Shaping a minibinder against ZapA

The starting design is an 88-residue helical minibinder that lays its fourth helix against a mostly helical surface of its target, the cell division protein ZapA from Euryarchaeota.

Target sequence: MILTEFEKMVYDGLMKCENLEDCKTIVKESINMLNEFKDDENSKPYYLMTLSNLSTMLQMMSHSLSVEQFKEELNKVVEF

Starting binder sequence: NSKKEKKKLEKLIKIVEKIMEKVKEKDFKTAMELADEVMEVAKDDKKIVKLVKHIKDEIENDPNVNVWILLIKLMRVIAIVMKKLRQQ

Predicted starting complex, target first:
Amino acid sequence: MILTEFEKMVYDGLMKCENLEDCKTIVKESINMLNEFKDDENSKPYYLMTLSNLSTMLQMMSHSLSVEQFKEELNKVVEF
Amino acid sequence: NSKKEKKKLEKLIKIVEKIMEKVKEKDFKTAMELADEVMEVAKDDKKIVKLVKHIKDEIENDPNVNVWILLIKLMRVIAIVMKKLRQQ
């Protein structure tokens, strides 16, 4: 998963979380921010790619037993 | 007029960016004072006022507030203001 600059900031926040509920909140708030651009045709490829990546992070959290497991799984797929 | 509204929106972006800096520094007193300034400058925009008030309340009432959650919410305020600025 190749990350944009916004997603890199989200990733940094996720790595500082101590529990899955905070991680979930970060990703949901990031989607709320991203949705301010959903009708902007100039941003559409960026919006779609970023939404896909954030949605994947939520799916990974739903399958994780702990924040540590989520971070391990996320680090297997992210690329800087 | 359009020029006056544009200057107001540009001012809002600068203040919100200062709030983000103060939140990173954990200077929450200054962050809350700047949030009050945002709400006064943007008092005609219910969406901005509501969101900034929620951020301020979170800072004030939750000693365990996650800085990254605050920063993302503040980026959402900037996104709203920038969208309005493009419409000018």
């Amino acid at each position: 998963m190749i990350l944009t600059e916004f997603e890199k900031m989200v990733y940094d926040g996720l790595m500082k979380c101590e529990n899955l509920e905070d991680c979930k909140t970060i990703v949901k708030e990031s989607i709320n921010m991203l949705n301010e651009f959903k009708d902007d045709e100039n941003s559409k490829p960026y919006y779609l790619m970023t939404l896909s990546n954030l949605s994947t992070m939520l799916q990974m959290m739903s399958h994780s037993l702990s924040v540590e497991q989520f971070k391990e799984e996320l680090n297997k797929v992210v690329e800087f | 007029n359009s020029k006056k509204e544009k200057k107001k929106l540009e001012k809002l972006i600068k203040i919100v960016e200062k709030i983000m800096e103060k939140v990173k520094e954990k200077d929450f007193k200054t962050a809350m004072e700047l949030a009050d300034e945002v709400m006064e400058v943007a008092k005609d925009d219910k969406k901005i006022v509501k969101l900034v008030k929620h951020i301020k309340d979170e800072i004030e009432n939750d000693p365990n507030v996650n800085v990254w959650i605050l920063l993302i919410k503040l980026m959402r305020v900037i996104a709203i203001v920038m969208k309005k600025l493009r419409q000018q």

Along that helix, binder W68, I69, I72, M75 and A79 cover a strip that includes target F6, M9, G13, I26, M33 and F37. Binder K47, R76 and K83 form salt bridges with target E36, and binder R86 pairs with target D40. All structures and binding outcomes here are computed, with no experiment behind them.

1. Could I69R give the starting design a tighter hold on the target? Result: No, a far looser hold is predicted. Binder I69 rests against target T25 and I26, whereas the arginine variant cannot be placed reliably. A long, charged side chain probably suits this snug contact less well than a branched hydrocarbon. The starting design remains the current lead.

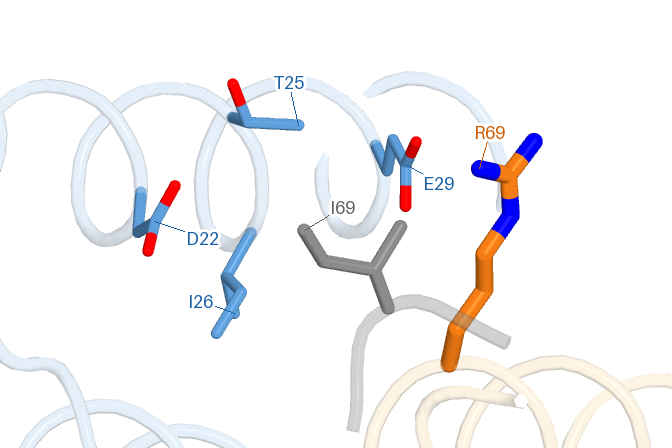
I69R near target D22, T25, I26 and E29, with the old side chain gray, the new one orange and target residues blue. These views use one predicted model apiece and draw its polar contacts as dashes; the discussion ignores those that don't recur across predictions.

2. I only have budget for variants that improve binding. Does N66R+M75W+R86H qualify? Result: It doesn't; predicted binding goes down. In the current lead, binder N66 grazes target C17, D22 and I26, binder M75 nestles among target F6, M9 and M33, and binder R86 pairs with target D40. The variant has no dependable bound arrangement. Crowding by tryptophan or loss of the salt bridge could contribute, but the replacements cannot be judged separately.

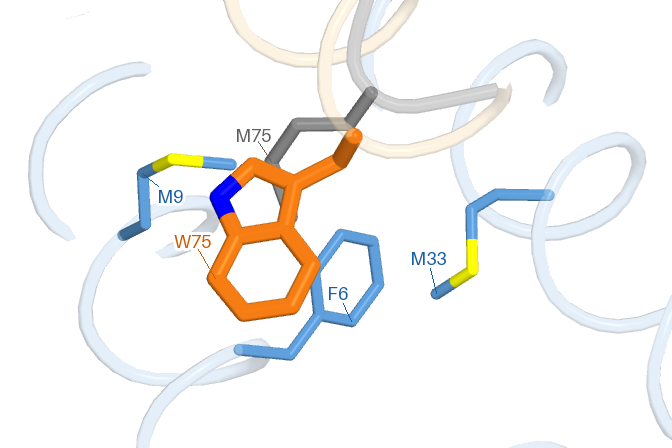
M75W beside target F6, M9 and M33.

3. After R76M+A79G+R86S, how well does this binder bind? Result: Much less well than before, by prediction. The replacements remove the charges that pair with target E36 and D40, along with the alanine methyl that meets target E36 and F37. Glycine also tends to loosen a helix. Any of these may explain why the variant finds no clear position on the target.

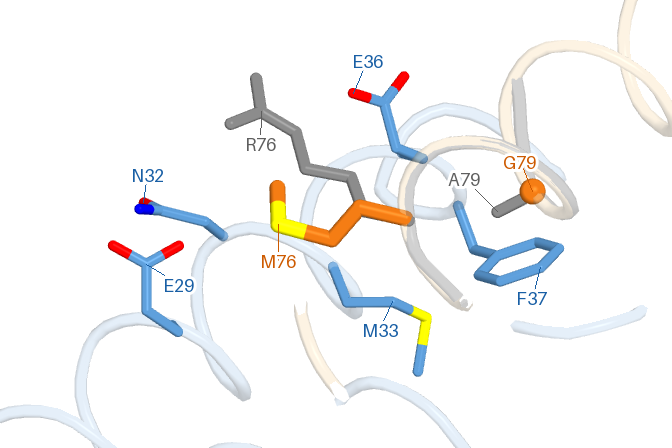
R76M+A79G laid onto the earlier design's pose, with target E29, N32, M33, E36 and F37.

4. What does I72V do to binding? Result: It is predicted to enhance binding. Valine, one carbon smaller, keeps contact with target E29 and S30 but gives up target M9. Elsewhere, binder N66 gains a hydrogen bond to target D22, and binder A79 reaches target M33. The smaller side chain may let the helix settle more favorably. I72V is carried forward in the current lead.

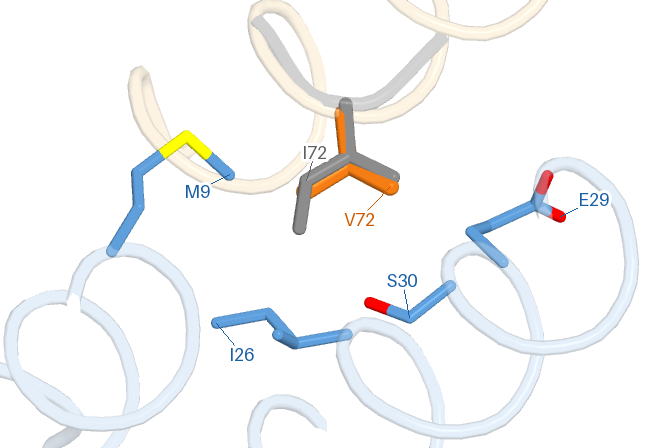
I72V among target M9, I26, E29 and S30.

5. Might the V72L+R76K+I80R variant be expected to bind the target more poorly? Result: Yes, far poorer binding is expected. Its placement is too uncertain to reveal new contacts. Leucine adds bulk beside target E29 and S30, and arginine replaces a nonpolar contact with target E36. Lysine keeps the charge of binder R76 but lacks its reach and flat guanidinium group, which may matter against target N32, M33 and E36. No single cause can be assigned.

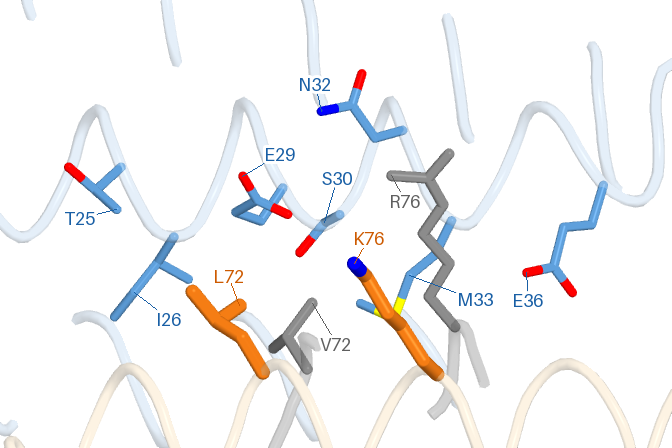
V72L+R76K facing target I26, E29, S30, N32, M33 and E36.

6. After R76P, does the binder bind the target more or less avidly? Result: Far less avidly, the prediction suggests. Binder R76 lies along target N32 and M33 and forms a salt bridge with target E36, while the proline variant yields no trustworthy complex. Proline offers neither reach nor charge, and it probably disturbs the middle of the helix as well.

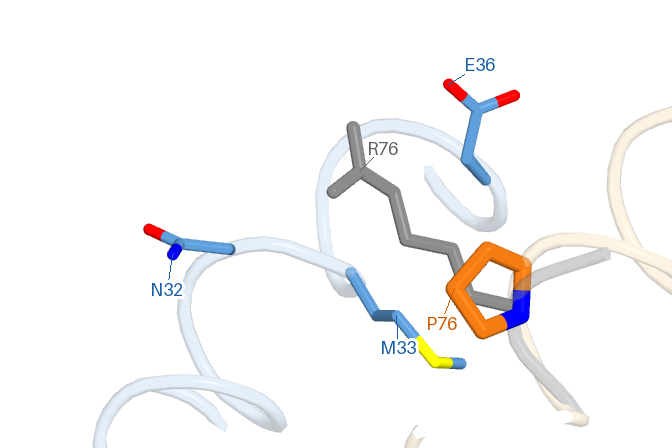
R76P opposite target N32, M33 and E36.

7. Could W68Y+I80V+K84L give the binder a tighter hold on the target? Result: Yes, a tighter hold is predicted. Binder Y68 loses the tryptophan's contact with target M9, stays against target D12, G13 and K16, and adds a hydrogen bond to that lysine. Binder V80 still meets target E36, and binder position 84 makes no lasting contact before or after. The hydrogen bond is a plausible contributor, though no replacement is tested alone. All three join I72V in the current lead.

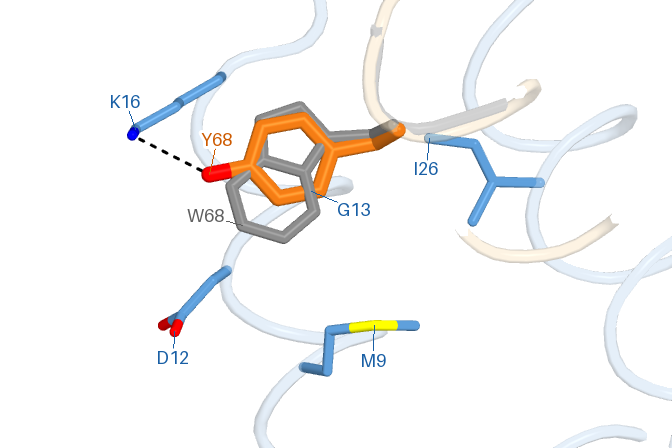
W68Y with target M9, D12, G13, K16 and I26.

8. If only improved binders are worth making, does I69M qualify? Result: It doesn't; computed binding drops sharply. Binder I69 now leans on target T25, and with methionine there the binding arrangement becomes uncertain. Since arginine also fares badly, the site seems to favor the short, branched shape of isoleucine over a long, flexible chain, even a nonpolar one.

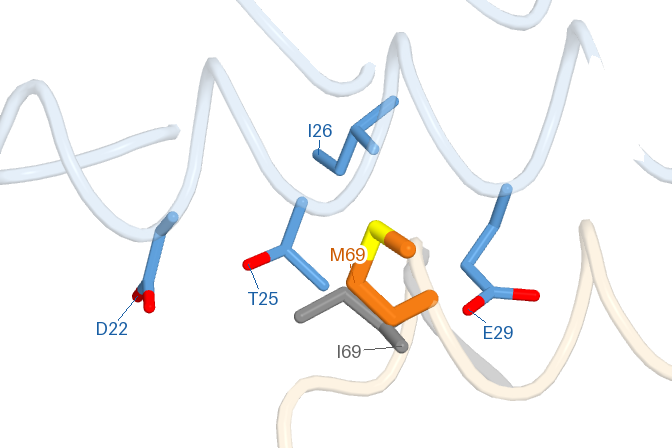
I69M laid onto the earlier design's pose, near target D22, T25, I26 and E29.

9. After V23M+Y68F+K73R, how well does this binder bind? Result: Much less well than the current lead, as modelled. Lacking the hydroxyl, binder F68 loses the hydrogen bond to target K16 and lies against target M9, V10, G13 and I26. Binder R73 adds a salt bridge to its contact with target E29, and binder position 23 has no steady contact either way. Binder I69 gains target D22, while binder V72 loses target S30. The ring's shift may outweigh the new salt bridge, but the effects are entangled.

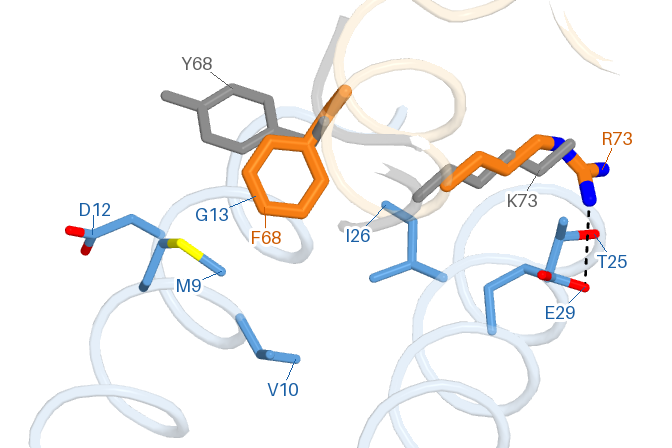
Y68F+K73R with target M9, V10, D12, G13, T25, I26 and E29.

10. What does R76E do to binding? Result: It is predicted to impair binding severely. Glutamate puts a negative charge where binder R76 pairs with target E36 and touches target N32 and M33. No reliable complex emerges. Repulsion is a likely factor, on top of the lost salt bridge and packing that this trial shares with R76P.

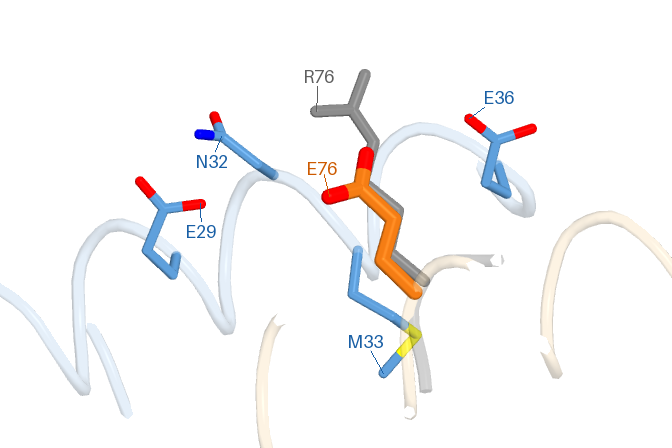
R76E near target E29, N32, M33 and E36.

11. Might the V72P variant be expected to bind the target more poorly? Result: No; it is expected to bind better. Proline keeps the contacts with target E29 and S30. Binder I69, L71 and K83 gain packing against target D22, M9 and E36 respectively, while binder Y68 lets go of target D12. Proline often strains a helix, but here, nearer the helix's start than position 76, its compact ring may adjust the fit of its neighbors. P72 replaces V72 in the current lead.

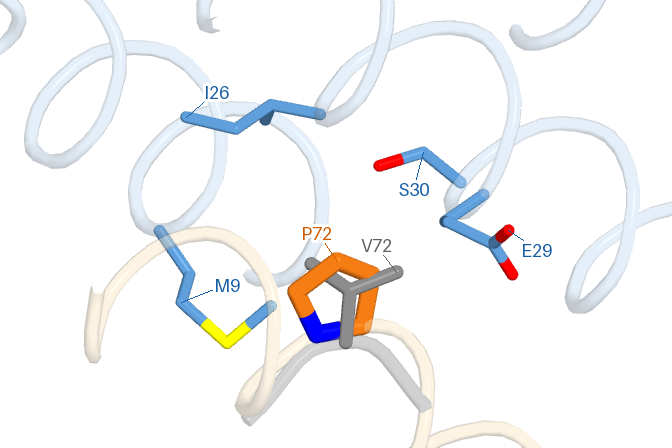
V72P among target M9, I26, E29 and S30.

12. After R76M+A79M+V80N, does the binder bind the target more or less avidly? Result: Far less avidly, by prediction. All three original side chains touch target E36, and the variant has no well-defined seat. It gives up the salt bridge of binder R76, puts a long chain where alanine fits against target M33 and F37, and swaps valine for a polar residue. Each could plausibly hurt.

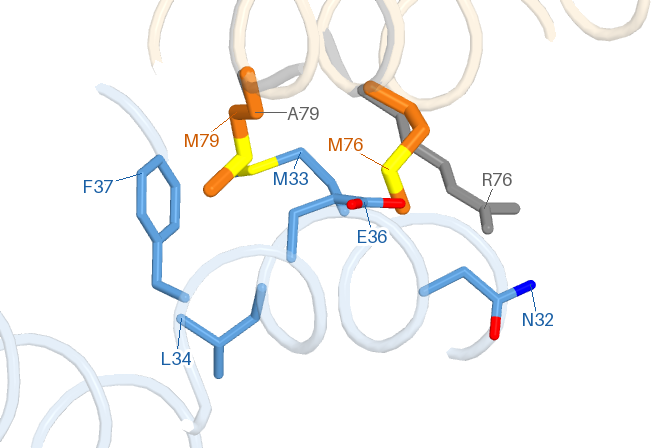
R76M+A79M laid onto the earlier design's pose, with target N32, M33, L34, E36 and F37.

13. Could V80R give the binder a tighter hold on the target? Result: No, the modelled hold is much looser. Binder V80 sits against target E36, but arginine only brushes it and forms no salt bridge. Binder K83 loses both its packing against that glutamate and its hydrogen bond to the glutamate's backbone. Farther off, binder I69 leaves target D22 and binder P72 picks up target M9. With several positive partners already around target E36, another may simply disrupt their arrangement.

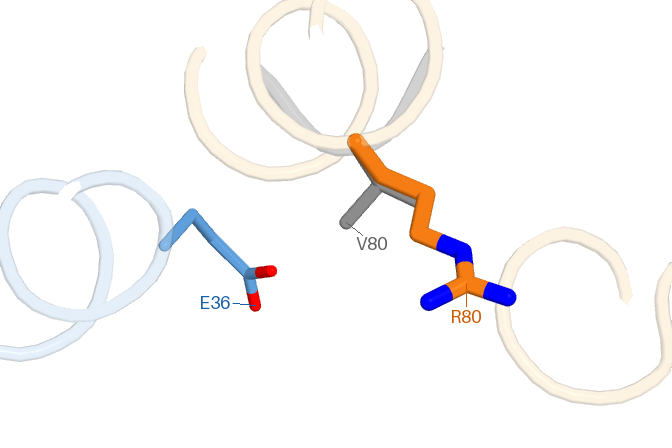
V80R beside target E36.

14. On a budget reserved for better binders, does P72I qualify? Result: It doesn't; predicted binding falls steeply. Isoleucine keeps target E29 and S30 and regains target M9, while binder Y68 again touches target M9 and D12. However, binder N66 and I69 lose their hold on target D22, and binder L71 loses target M9. As with I72V, the inference is that less bulk here lets neighboring residues engage better.

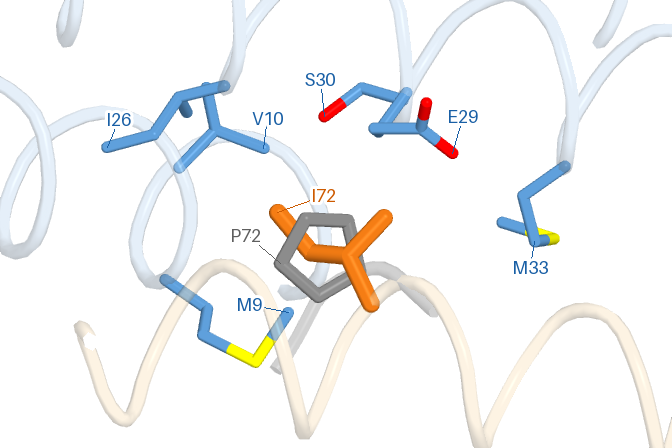
P72I with target M9, V10, I26, E29, S30 and M33.

15. After N66R, how well does this binder bind? Result: It is expected to bind much less well than before. From the loop preceding the fourth helix, binder N66 hydrogen-bonds to target D22. Arginine could in principle pair with that aspartate, yet the variant cannot be positioned with confidence. A short polar side chain probably matches the spacing better.

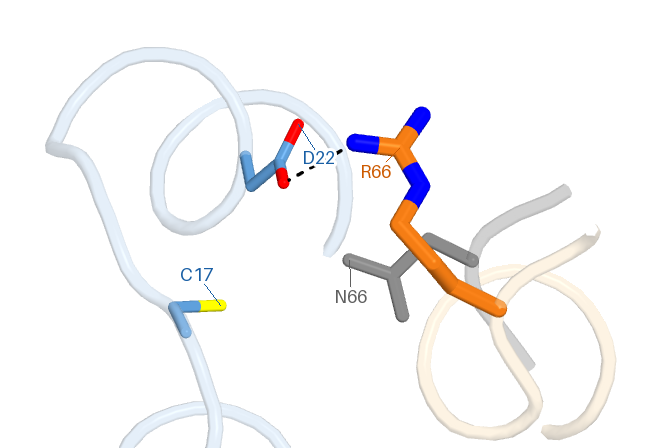
N66R near target C17 and D22.

16. What does Y68R+L71G+R76S do to binding? Result: It greatly impairs computed binding. The binder gives up the aromatic ring against target G13 and K16, the leucine against target M9, and the arginine paired with target E36. No convincing bound arrangement remains. Losses at several points along the helix probably add up, though their shares are unknown.

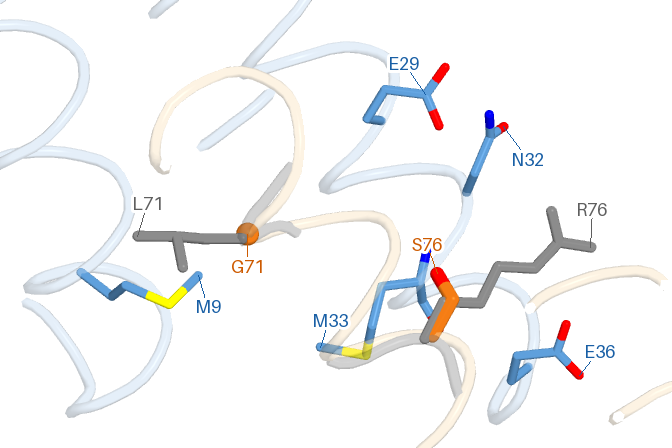
R76S+L71G laid onto the earlier design's pose, with target M9, E29, N32, M33 and E36.

The best design overall comes from trial 11 and carries W68Y+I72P+I80V+K84L. It is predicted to bind far better than the starting design, with a confidently modelled interface.

Final binder sequence: NSKKEKKKLEKLIKIVEKIMEKVKEKDFKTAMELADEVMEVAKDDKKIVKLVKHIKDEIENDPNVNVYILLPKLMRVIAVVMKLLRQQ

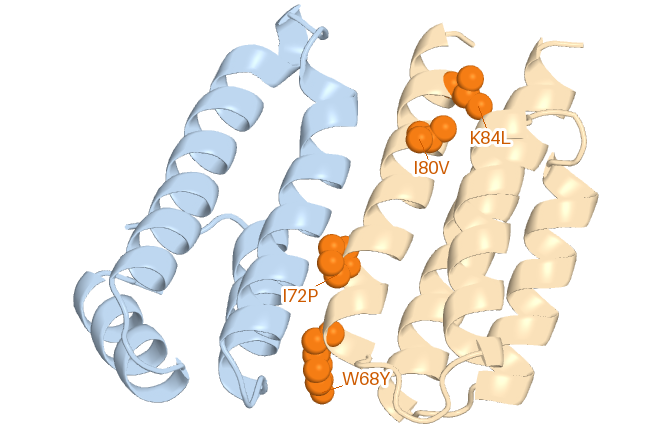
The whole final complex, with the target pale blue, the binder pale orange and side chains that differ from the start as orange spheres.

What does this target want from a binder? The predictions favor a helix with closely fitted side chains and positive charges facing target E36 and D40. Binder R76 appears central, since every variant replacing it fares far worse. Binder K47 and K83 join it around target E36, and binder R86 pairs with target D40, though none of these three is tested alone.

At the other end, the predictions favor short, polar binder N66 for target D22, branched binder I69 against target T25, and a compact residue at binder position 72, with proline ahead of valine and isoleucine. Binder Y68 offers target K16 both a ring and a hydrogen bond, although its support comes only from combined replacements. Nonpolar binder L71, M75 and A79 cover target F6, M9, M33 and F37, with binder V80 beside target E36.

The predictions argue against long, flexible side chains at binder position 69, bulk at 72, proline or negative charge at 76, and arginine at 66 or 80, even with an acidic target residue close by.